# Nanobody edits against a Paraburkholderia zinc finger protein

The binder covers a patch of short strands and flanking loops on a CHC2-type zinc finger domain-containing protein from Paraburkholderia. This surface mixes aromatic side chains, arginines and polar groups. All structures and binding effects described here are computed, not measured.

Target: MPSDIIAVVSQFVSLQQGLRAYWGRCPFHDERGMTHFSVNPATQRFYCFGCGRGGGVDDFLRYIEERGKQR

Starting nanobody: QVQLVESGGGLVQAGGTLKLSCAASGSITDFDFMAWYRQAPGKQRELVASIADYYLINYADSVKGRFTISKDNAENTLYLRMNSLKPEDTAVYYCKAAAWYGGYIVDYWGQGTQVTVSS

Folding the sequences together gives this model.
């Protein structure tokens, strides 16, 4: 299913709507409760201001999969 | 190009107060994310406090209740008021401003201001 980034990301991250973007906790790294993960619905891209990871839906899913394989 | 210049750092005794300022060379209303980071020697730079989008303010647990982030859009300045300072707060403090520009993040960093808290 091609894929609105908000619909995909919200399955993994509780998102809070801001004025121009959605915000939540980064699912790729642990950082003490801060909501510095951003998803831009207009461009269909995400960015974490904490760890610097960003991209589109396919990048998001790849990072989620990589997190699940870490030992 | 936006320049950010921090000021207000210095040496202070534990329990003391400092107010950091970050003056921007352009309008700060254009940024989606403004924040203070800090980096102690030998440690990774860490996010201390942020204002995201409209009014989403966050603090690191280690500073919650002691530090207050604010901004003045008319003066194009971001602030960090630091109360009840501890030696563990000793670090270089950096200002960051960032915005979505198309599908990319454009960000700017200040040069940093040293805060040293003596016991």

Numbering is sequential along each chain. Each step edits the nanobody and is compared with the incumbent, the best design so far.

## 1. Phe31Trp and Leu56Ser

Phe31Trp in CDR1 and Leu56Ser in CDR2 leave predicted binding essentially unchanged, and neither is kept. Both aromatics only graze target Arg20. Serine trades leucine's packing against target Gln16 and Trp23 for a hydrogen bond to Thr35, perhaps an even exchange.

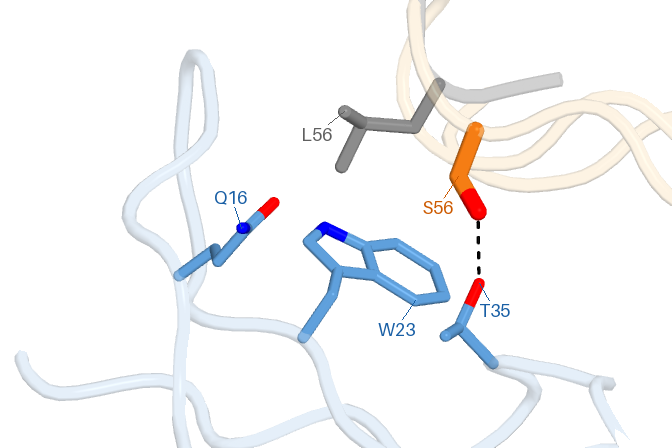
Leu56Ser near target Gln16, Trp23 and Thr35, with the old side chain gray, the new one orange and target residues blue. Only one of the repeated predictions is pictured each time, with dashes for its possible hydrogen bonds; the text counts only contacts that most of the models share.

## 2. Asp53Ile and Ile105Met

Asp53Ile in CDR2 with Ile105Met in CDR3 is predicted to bind far worse, with no reliable pose. Asp53 hydrogen-bonds to target Trp23 and the Leu19 and Arg20 backbone, which an isoleucine side chain cannot do. Ile105 lies against target Tyr47 and Phe49, so either edit could be responsible.

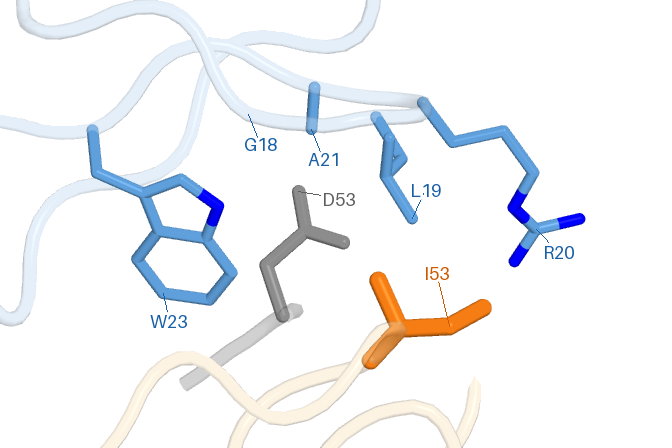
Asp53Ile with the target's Gly18–Ala21 stretch and Trp23.

## 3. Tyr59Ile and Ala98Lys

Predicted binding is reduced by Tyr59Ile in CDR2 plus Ala98Lys in CDR3, and the pose becomes uncertain. Tyr59 only brushes target Met34, whereas Ala98 rests against target Phe49, where a long, charged lysine may fit poorly.

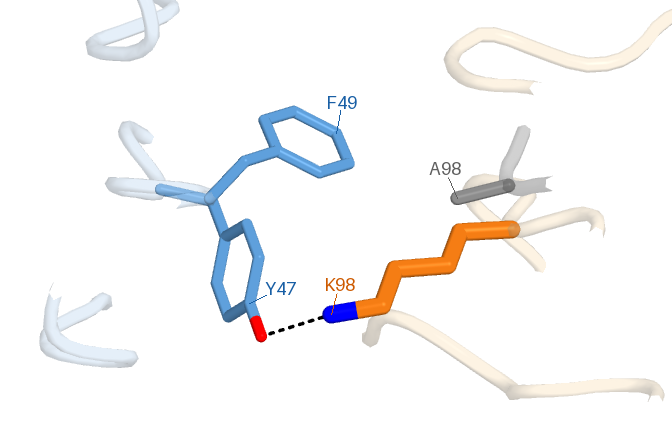
Ala98Lys beside target Tyr47 and Phe49.

## 4. Phe31Tyr and Tyr54Leu

Phe31Tyr in CDR1 and Tyr54Leu in CDR2 make little difference to predicted binding, so the incumbent stays. Position 31 loses its faint touch on target Arg20, and leucine scarcely reaches target Leu19, which tyrosine leaned against. Neither contact appears essential.

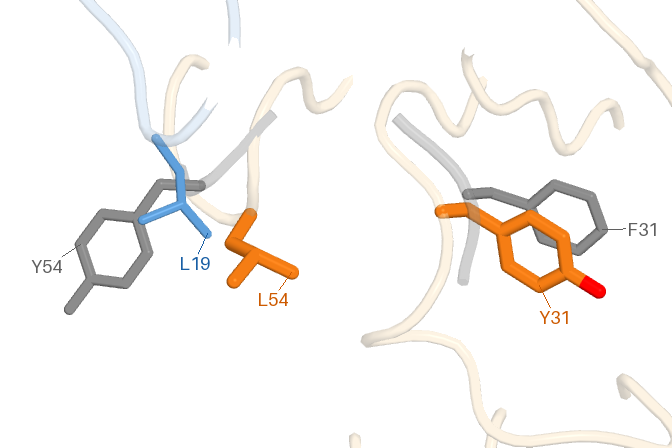
Tyr54Leu and Phe31Tyr with target Leu19.

## 5. Ser50Asp and Ala52Pro

With Ser50Asp and Ala52Pro in CDR2, predicted binding is about level, and the pair is dropped. Ser50 only skims target Met34, while aspartate hydrogen-bonds to target His36 without evident net benefit. Proline sits against target Trp23 as alanine did.

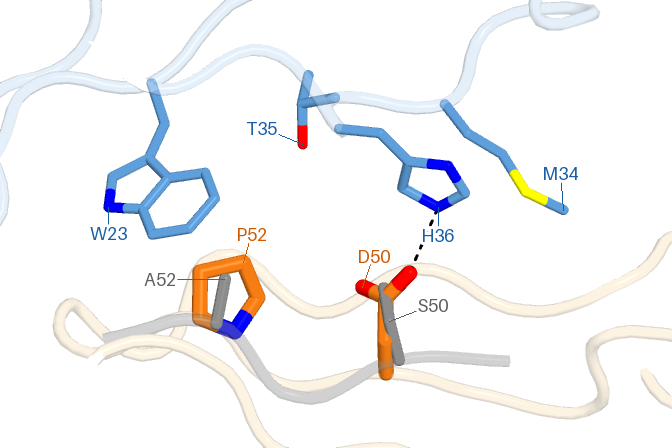
Ala52Pro and Ser50Asp near target Trp23, Met34, Thr35 and His36.

## 6. Tyr59Val and Gly103Trp

Tyr59Val in CDR2 and Gly103Trp in CDR3 leave predicted binding much the same and are not retained. Position 59 stays marginal at target Met34. Tryptophan preserves glycine's backbone hydrogen bond to target Arg45 and adds packing there, suggesting room for bulk but little reward.

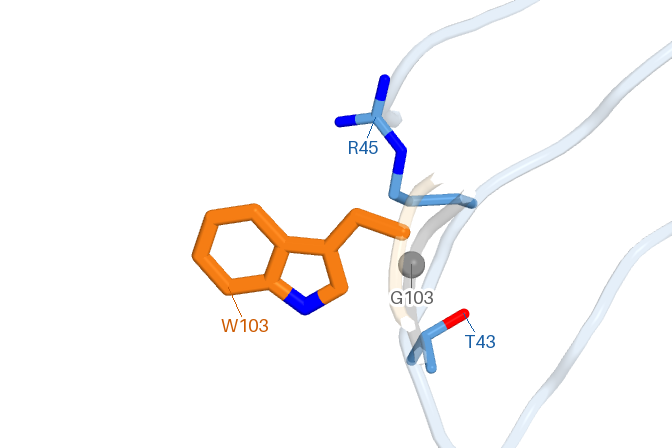
Gly103Trp beside target Thr43 and Arg45.

## 7. Tyr54Ala and Gly103Pro

Tyr54Ala in CDR2 with Gly103Pro in CDR3 is predicted to boost binding greatly and becomes the incumbent. Alanine gives up contact with target Leu19, while proline keeps the backbone bond to target Arg45. Binder Ser50 gains a hydrogen bond to target His36, but binder Asp53 loses those to Arg20 and Trp23.

The contacts do not explain the gain. Proline may stiffen CDR3 in a useful shape, though neither edit is tested alone.

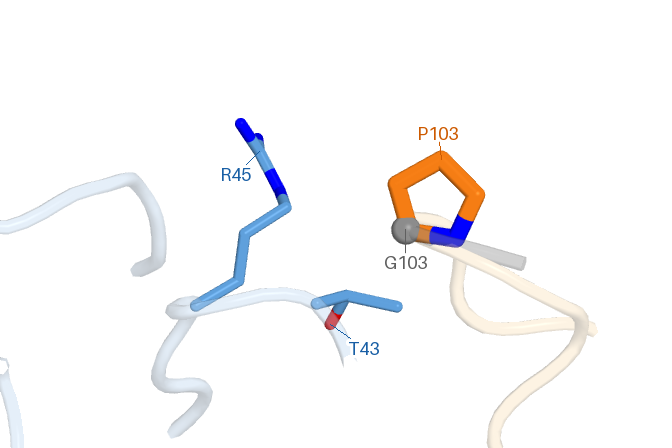
Gly103Pro beside target Thr43 and Arg45.

## 8. Asp30His and Asn58Pro

Asp30His in CDR1 and Asn58Pro in CDR2 are predicted to diminish binding sharply. Position 30 remains at the fringe of target Arg20 but loses its complementary charge. Proline meets target Met34 and His36 yet cannot replace asparagine's hydrogen bond to Thr35, a plausible cost.

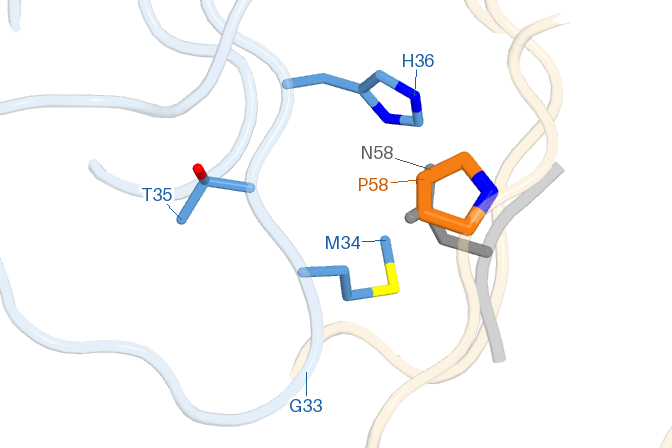
Asn58Pro against the target loop from Gly33 to His36.

## 9. Asp32Leu and Asp53Gln

Asp32Leu in CDR1 plus Asp53Gln in CDR2 is predicted to bind much worse, and its placement is uncertain. Leucine cannot form Asp32's salt bridge with target Arg20. Glutamine may be too long for the site where Asp53 bonds to the target Leu19 backbone.

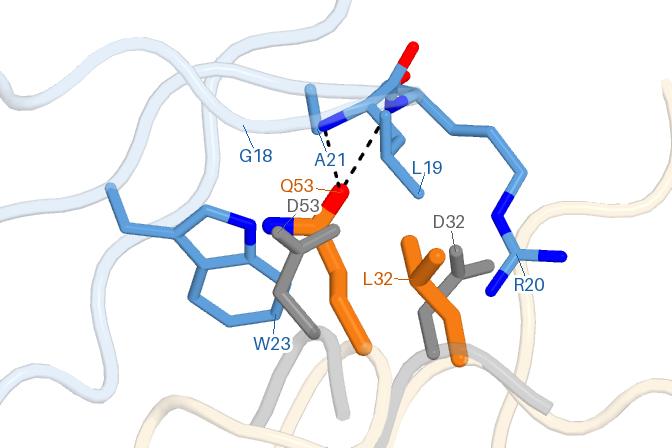
Asp53Gln and Asp32Leu with the target's Gly18–Ala21 stretch and Trp23.

## 10. Ala52Asn

Predicted binding is improved by Ala52Asn in CDR2, which is carried forward. Asparagine keeps alanine's contact with target Trp23 and adds a hydrogen bond to the target Thr35 backbone, so its compact amide seems to suit both neighbors. Binder Asp30 and Asp53 also gain hydrogen bonds to target Arg20.

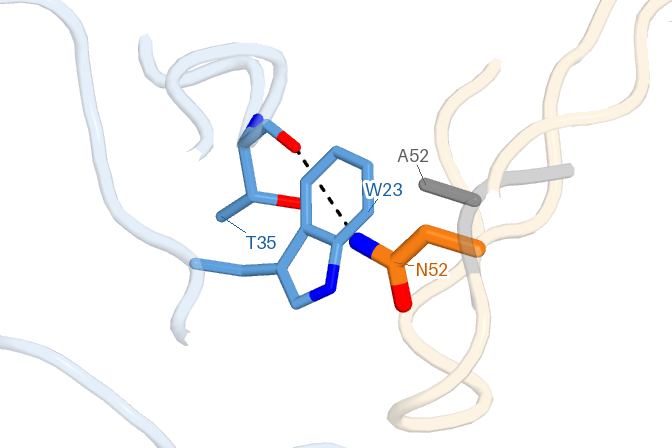
Ala52Asn with target Trp23 and Thr35.

## 11. Leu56Phe and Tyr59Phe

Leu56Phe and Tyr59Phe, both in CDR2, are predicted to diminish binding. Phe56 adds target Trp23 to leucine's contacts with Gln16 and Thr35, while position 59 stays peripheral. Binder Asn52 loses its bond to target Thr35, possibly displaced by the ring at 56.

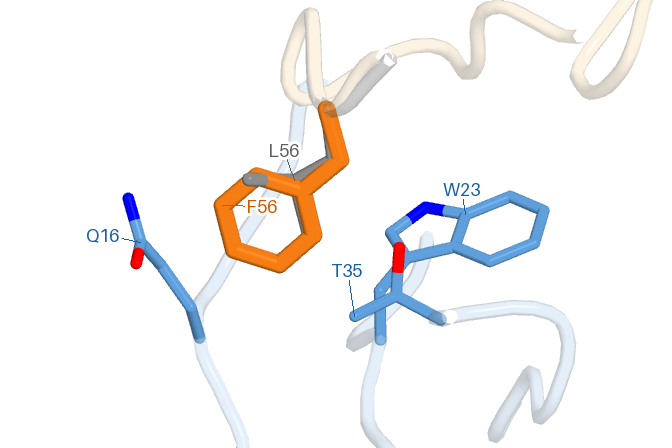
Leu56Phe near target Gln16, Trp23 and Thr35.

## 12. Phe33Ile and Gly102Ser

The design carrying Phe33Ile in CDR1 and Gly102Ser in CDR3 is predicted to bind worse. Isoleucine retains target His36 and Phe49 but misses Trp23, which phenylalanine reached. Serine hydrogen-bonds to target Arg45 where glycine made only glancing contacts, yet binder Trp100 loses its bond to target Ser38. Either loss may matter.

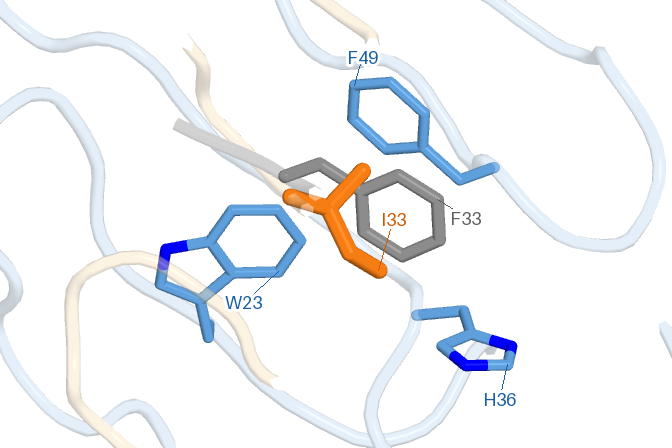
Phe33Ile among target Trp23, His36 and Phe49.

## 13. Asp30Gly and Ala54Gly

Predicted binding is greatly reduced by Asp30Gly in CDR1 with Ala54Gly in CDR2. Position 30 loses its backbone hydrogen bond to target Arg20, and position 54 its light contacts with target Gln17, Gly18 and Trp23. The glycines may also make both loops too flexible.

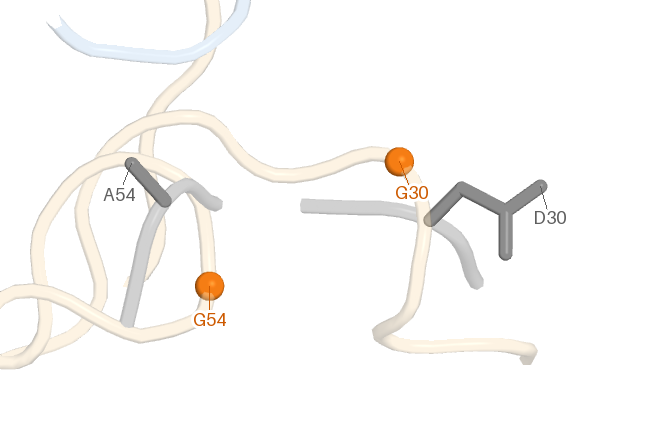
Ala54Gly and Asp30Gly, with the old binder laid onto the new pose and no target residue close enough to draw.

## 14. Asp32Thr and Phe33Tyr

Asp32Thr and Phe33Tyr in CDR1 yield a design predicted to bind worse. Threonine touches target Trp23 but forfeits the Arg20 salt bridge, which binder Asp30 takes up. Tyrosine keeps phenylalanine's packing and hydrogen-bonds to target His36, while binder Ser50 loses its bond there. These substitute contacts apparently fall short.

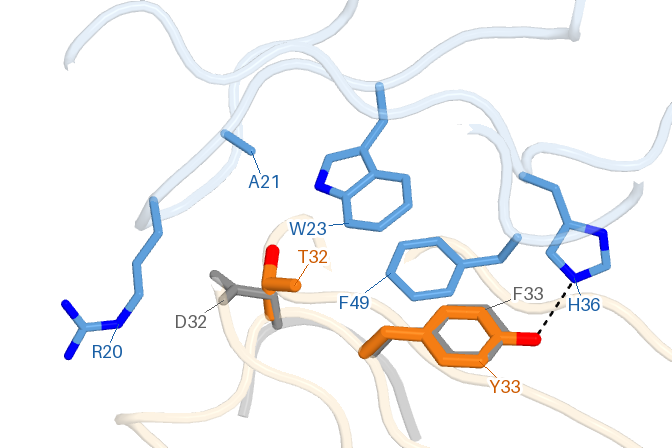
Phe33Tyr and Asp32Thr near target Arg20, Ala21, Trp23, His36 and Phe49.

## 15. Asp53Ser and Asp107His

Asp53Ser in CDR2 with Asp107His in CDR3 is predicted to bind better and replaces the incumbent. The smaller serine keeps hydrogen bonds to target Trp23 and the Leu19 backbone, losing that to Arg20. Histidine lays its ring against target Tyr47 and Phe49, where aspartate made no lasting contact. Binder Asp30 also gains a salt bridge to target Arg20. Either edit could supply the benefit.

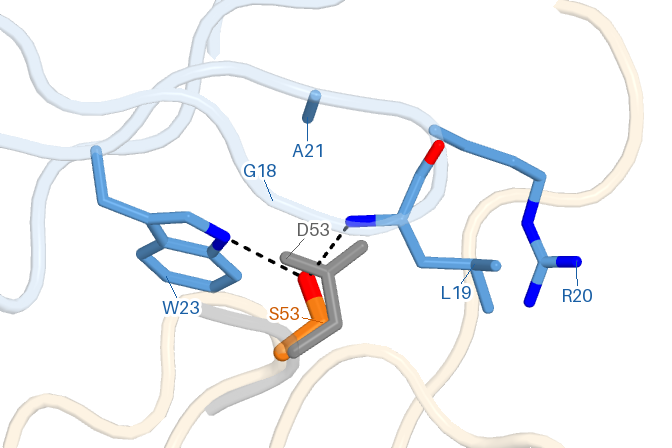
Asp53Ser with the target's Gly18–Ala21 stretch and Trp23.

## 16. Asn58Val

Asn58Val in CDR2 is predicted to diminish binding. Valine keeps contact with target Met34 and adds His36, but drops asparagine's hydrogen bonds to the Thr35 backbone and side chain. Nonpolar contact seems a poor replacement here.

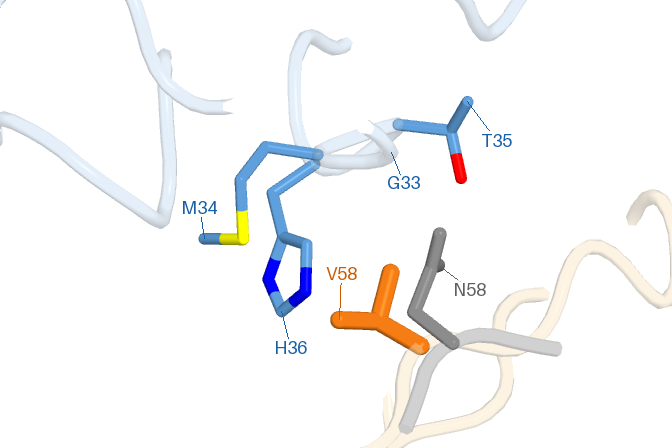
Asn58Val against the target loop from Gly33 to His36.

## 17. Asn52His

With Asn52His in CDR2, predicted binding is sharply reduced. Histidine preserves the contacts with target Trp23 and the Thr35 backbone, and even adds a hydrogen bond to the Thr35 side chain. The contacts leave the loss unexplained, although the ring may be too bulky.

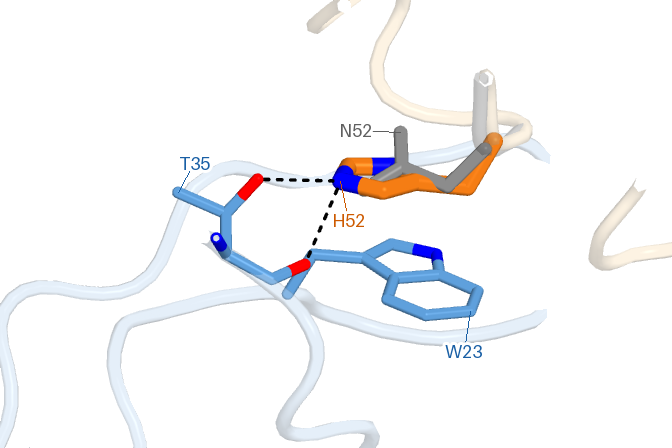
Asn52His with target Trp23 and Thr35.

## 18. Ser53Tyr

Ser53Tyr in CDR2 is predicted to bind far worse. Tyrosine lies against target Leu19 and Arg20 but loses serine's hydrogen bonds to Trp23 and the Leu19 backbone. Together with the isoleucine and glutamine designs, this suggests a site for short polar side chains.

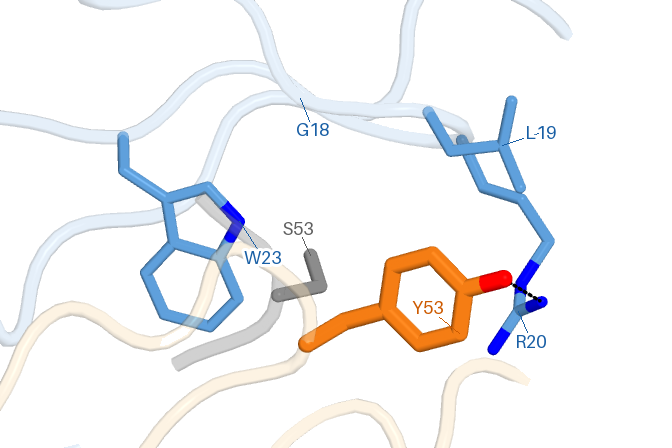
Ser53Tyr near target Gly18, Leu19, Arg20 and Trp23.

## 19. Asp30Val and Asn58Thr

Asp30Val in CDR1 and Asn58Thr in CDR2 are predicted to diminish binding severely. Valine keeps the backbone bond to target Arg20 but loses the salt bridge and the Leu19 contact. Threonine still meets target Met34 but, although polar, makes no hydrogen bond to Thr35, perhaps for lack of reach.

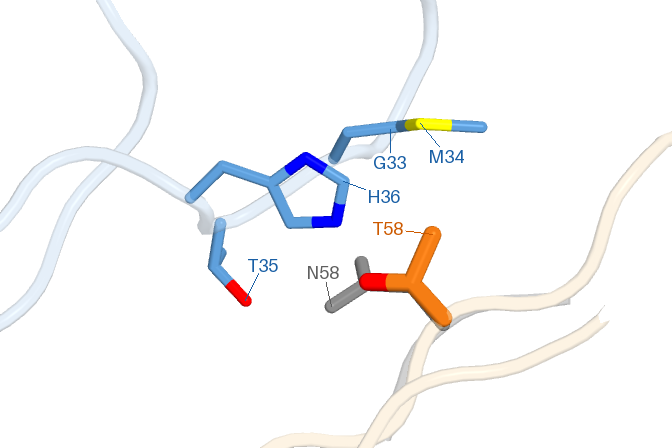
Asn58Thr against the target loop from Gly33 to His36.

## The final design

The best design comes from step 15 and carries Ala52Asn, Asp53Ser, Tyr54Ala, Gly103Pro and Asp107His. It is predicted to bind far better than the starting nanobody, with a confidently modelled interface.

Final nanobody: QVQLVESGGGLVQAGGTLKLSCAASGSITDFDFMAWYRQAPGKQRELVASINSAYLINYADSVKGRFTISKDNAENTLYLRMNSLKPEDTAVYYCKAAAWYGPYIVHYWGQGTQVTVSS

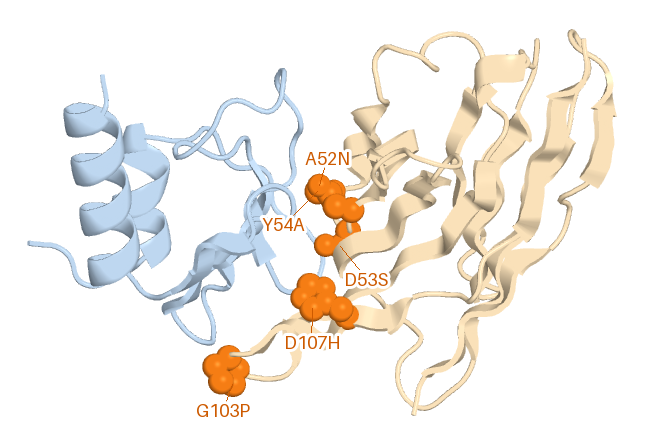
The whole final complex, with the target pale blue, the binder pale orange and side chains that differ from the start as orange spheres.

## What this target wants

The predictions favor compact hydrogen-bonding side chains in CDR2: asparagine at binder positions 52 and 58 for target Thr35, and serine at 53 for target Trp23 and the Leu19 backbone. Single edits support these choices most directly. Paired edits suggest keeping aspartates at 30 and 32 for target Arg20, and phenylalanine at 33 against target Trp23, His36 and Phe49.

In CDR3, Ala98, Ile105 and His107 cover target Phe49, the latter two also meeting Tyr47. Binder Trp100, never edited, spans the target strands and hydrogen-bonds to Ser38. Pro103, favored together with Ala54, holds target Arg45 through its backbone.

The predictions disfavor large rings at 52 and 53, losing the amide at 58, removing the CDR1 negative charges, and placing glycines at both 30 and 54. Added contacts alone are a poor guide, since several designs gain them and are still predicted to bind worse.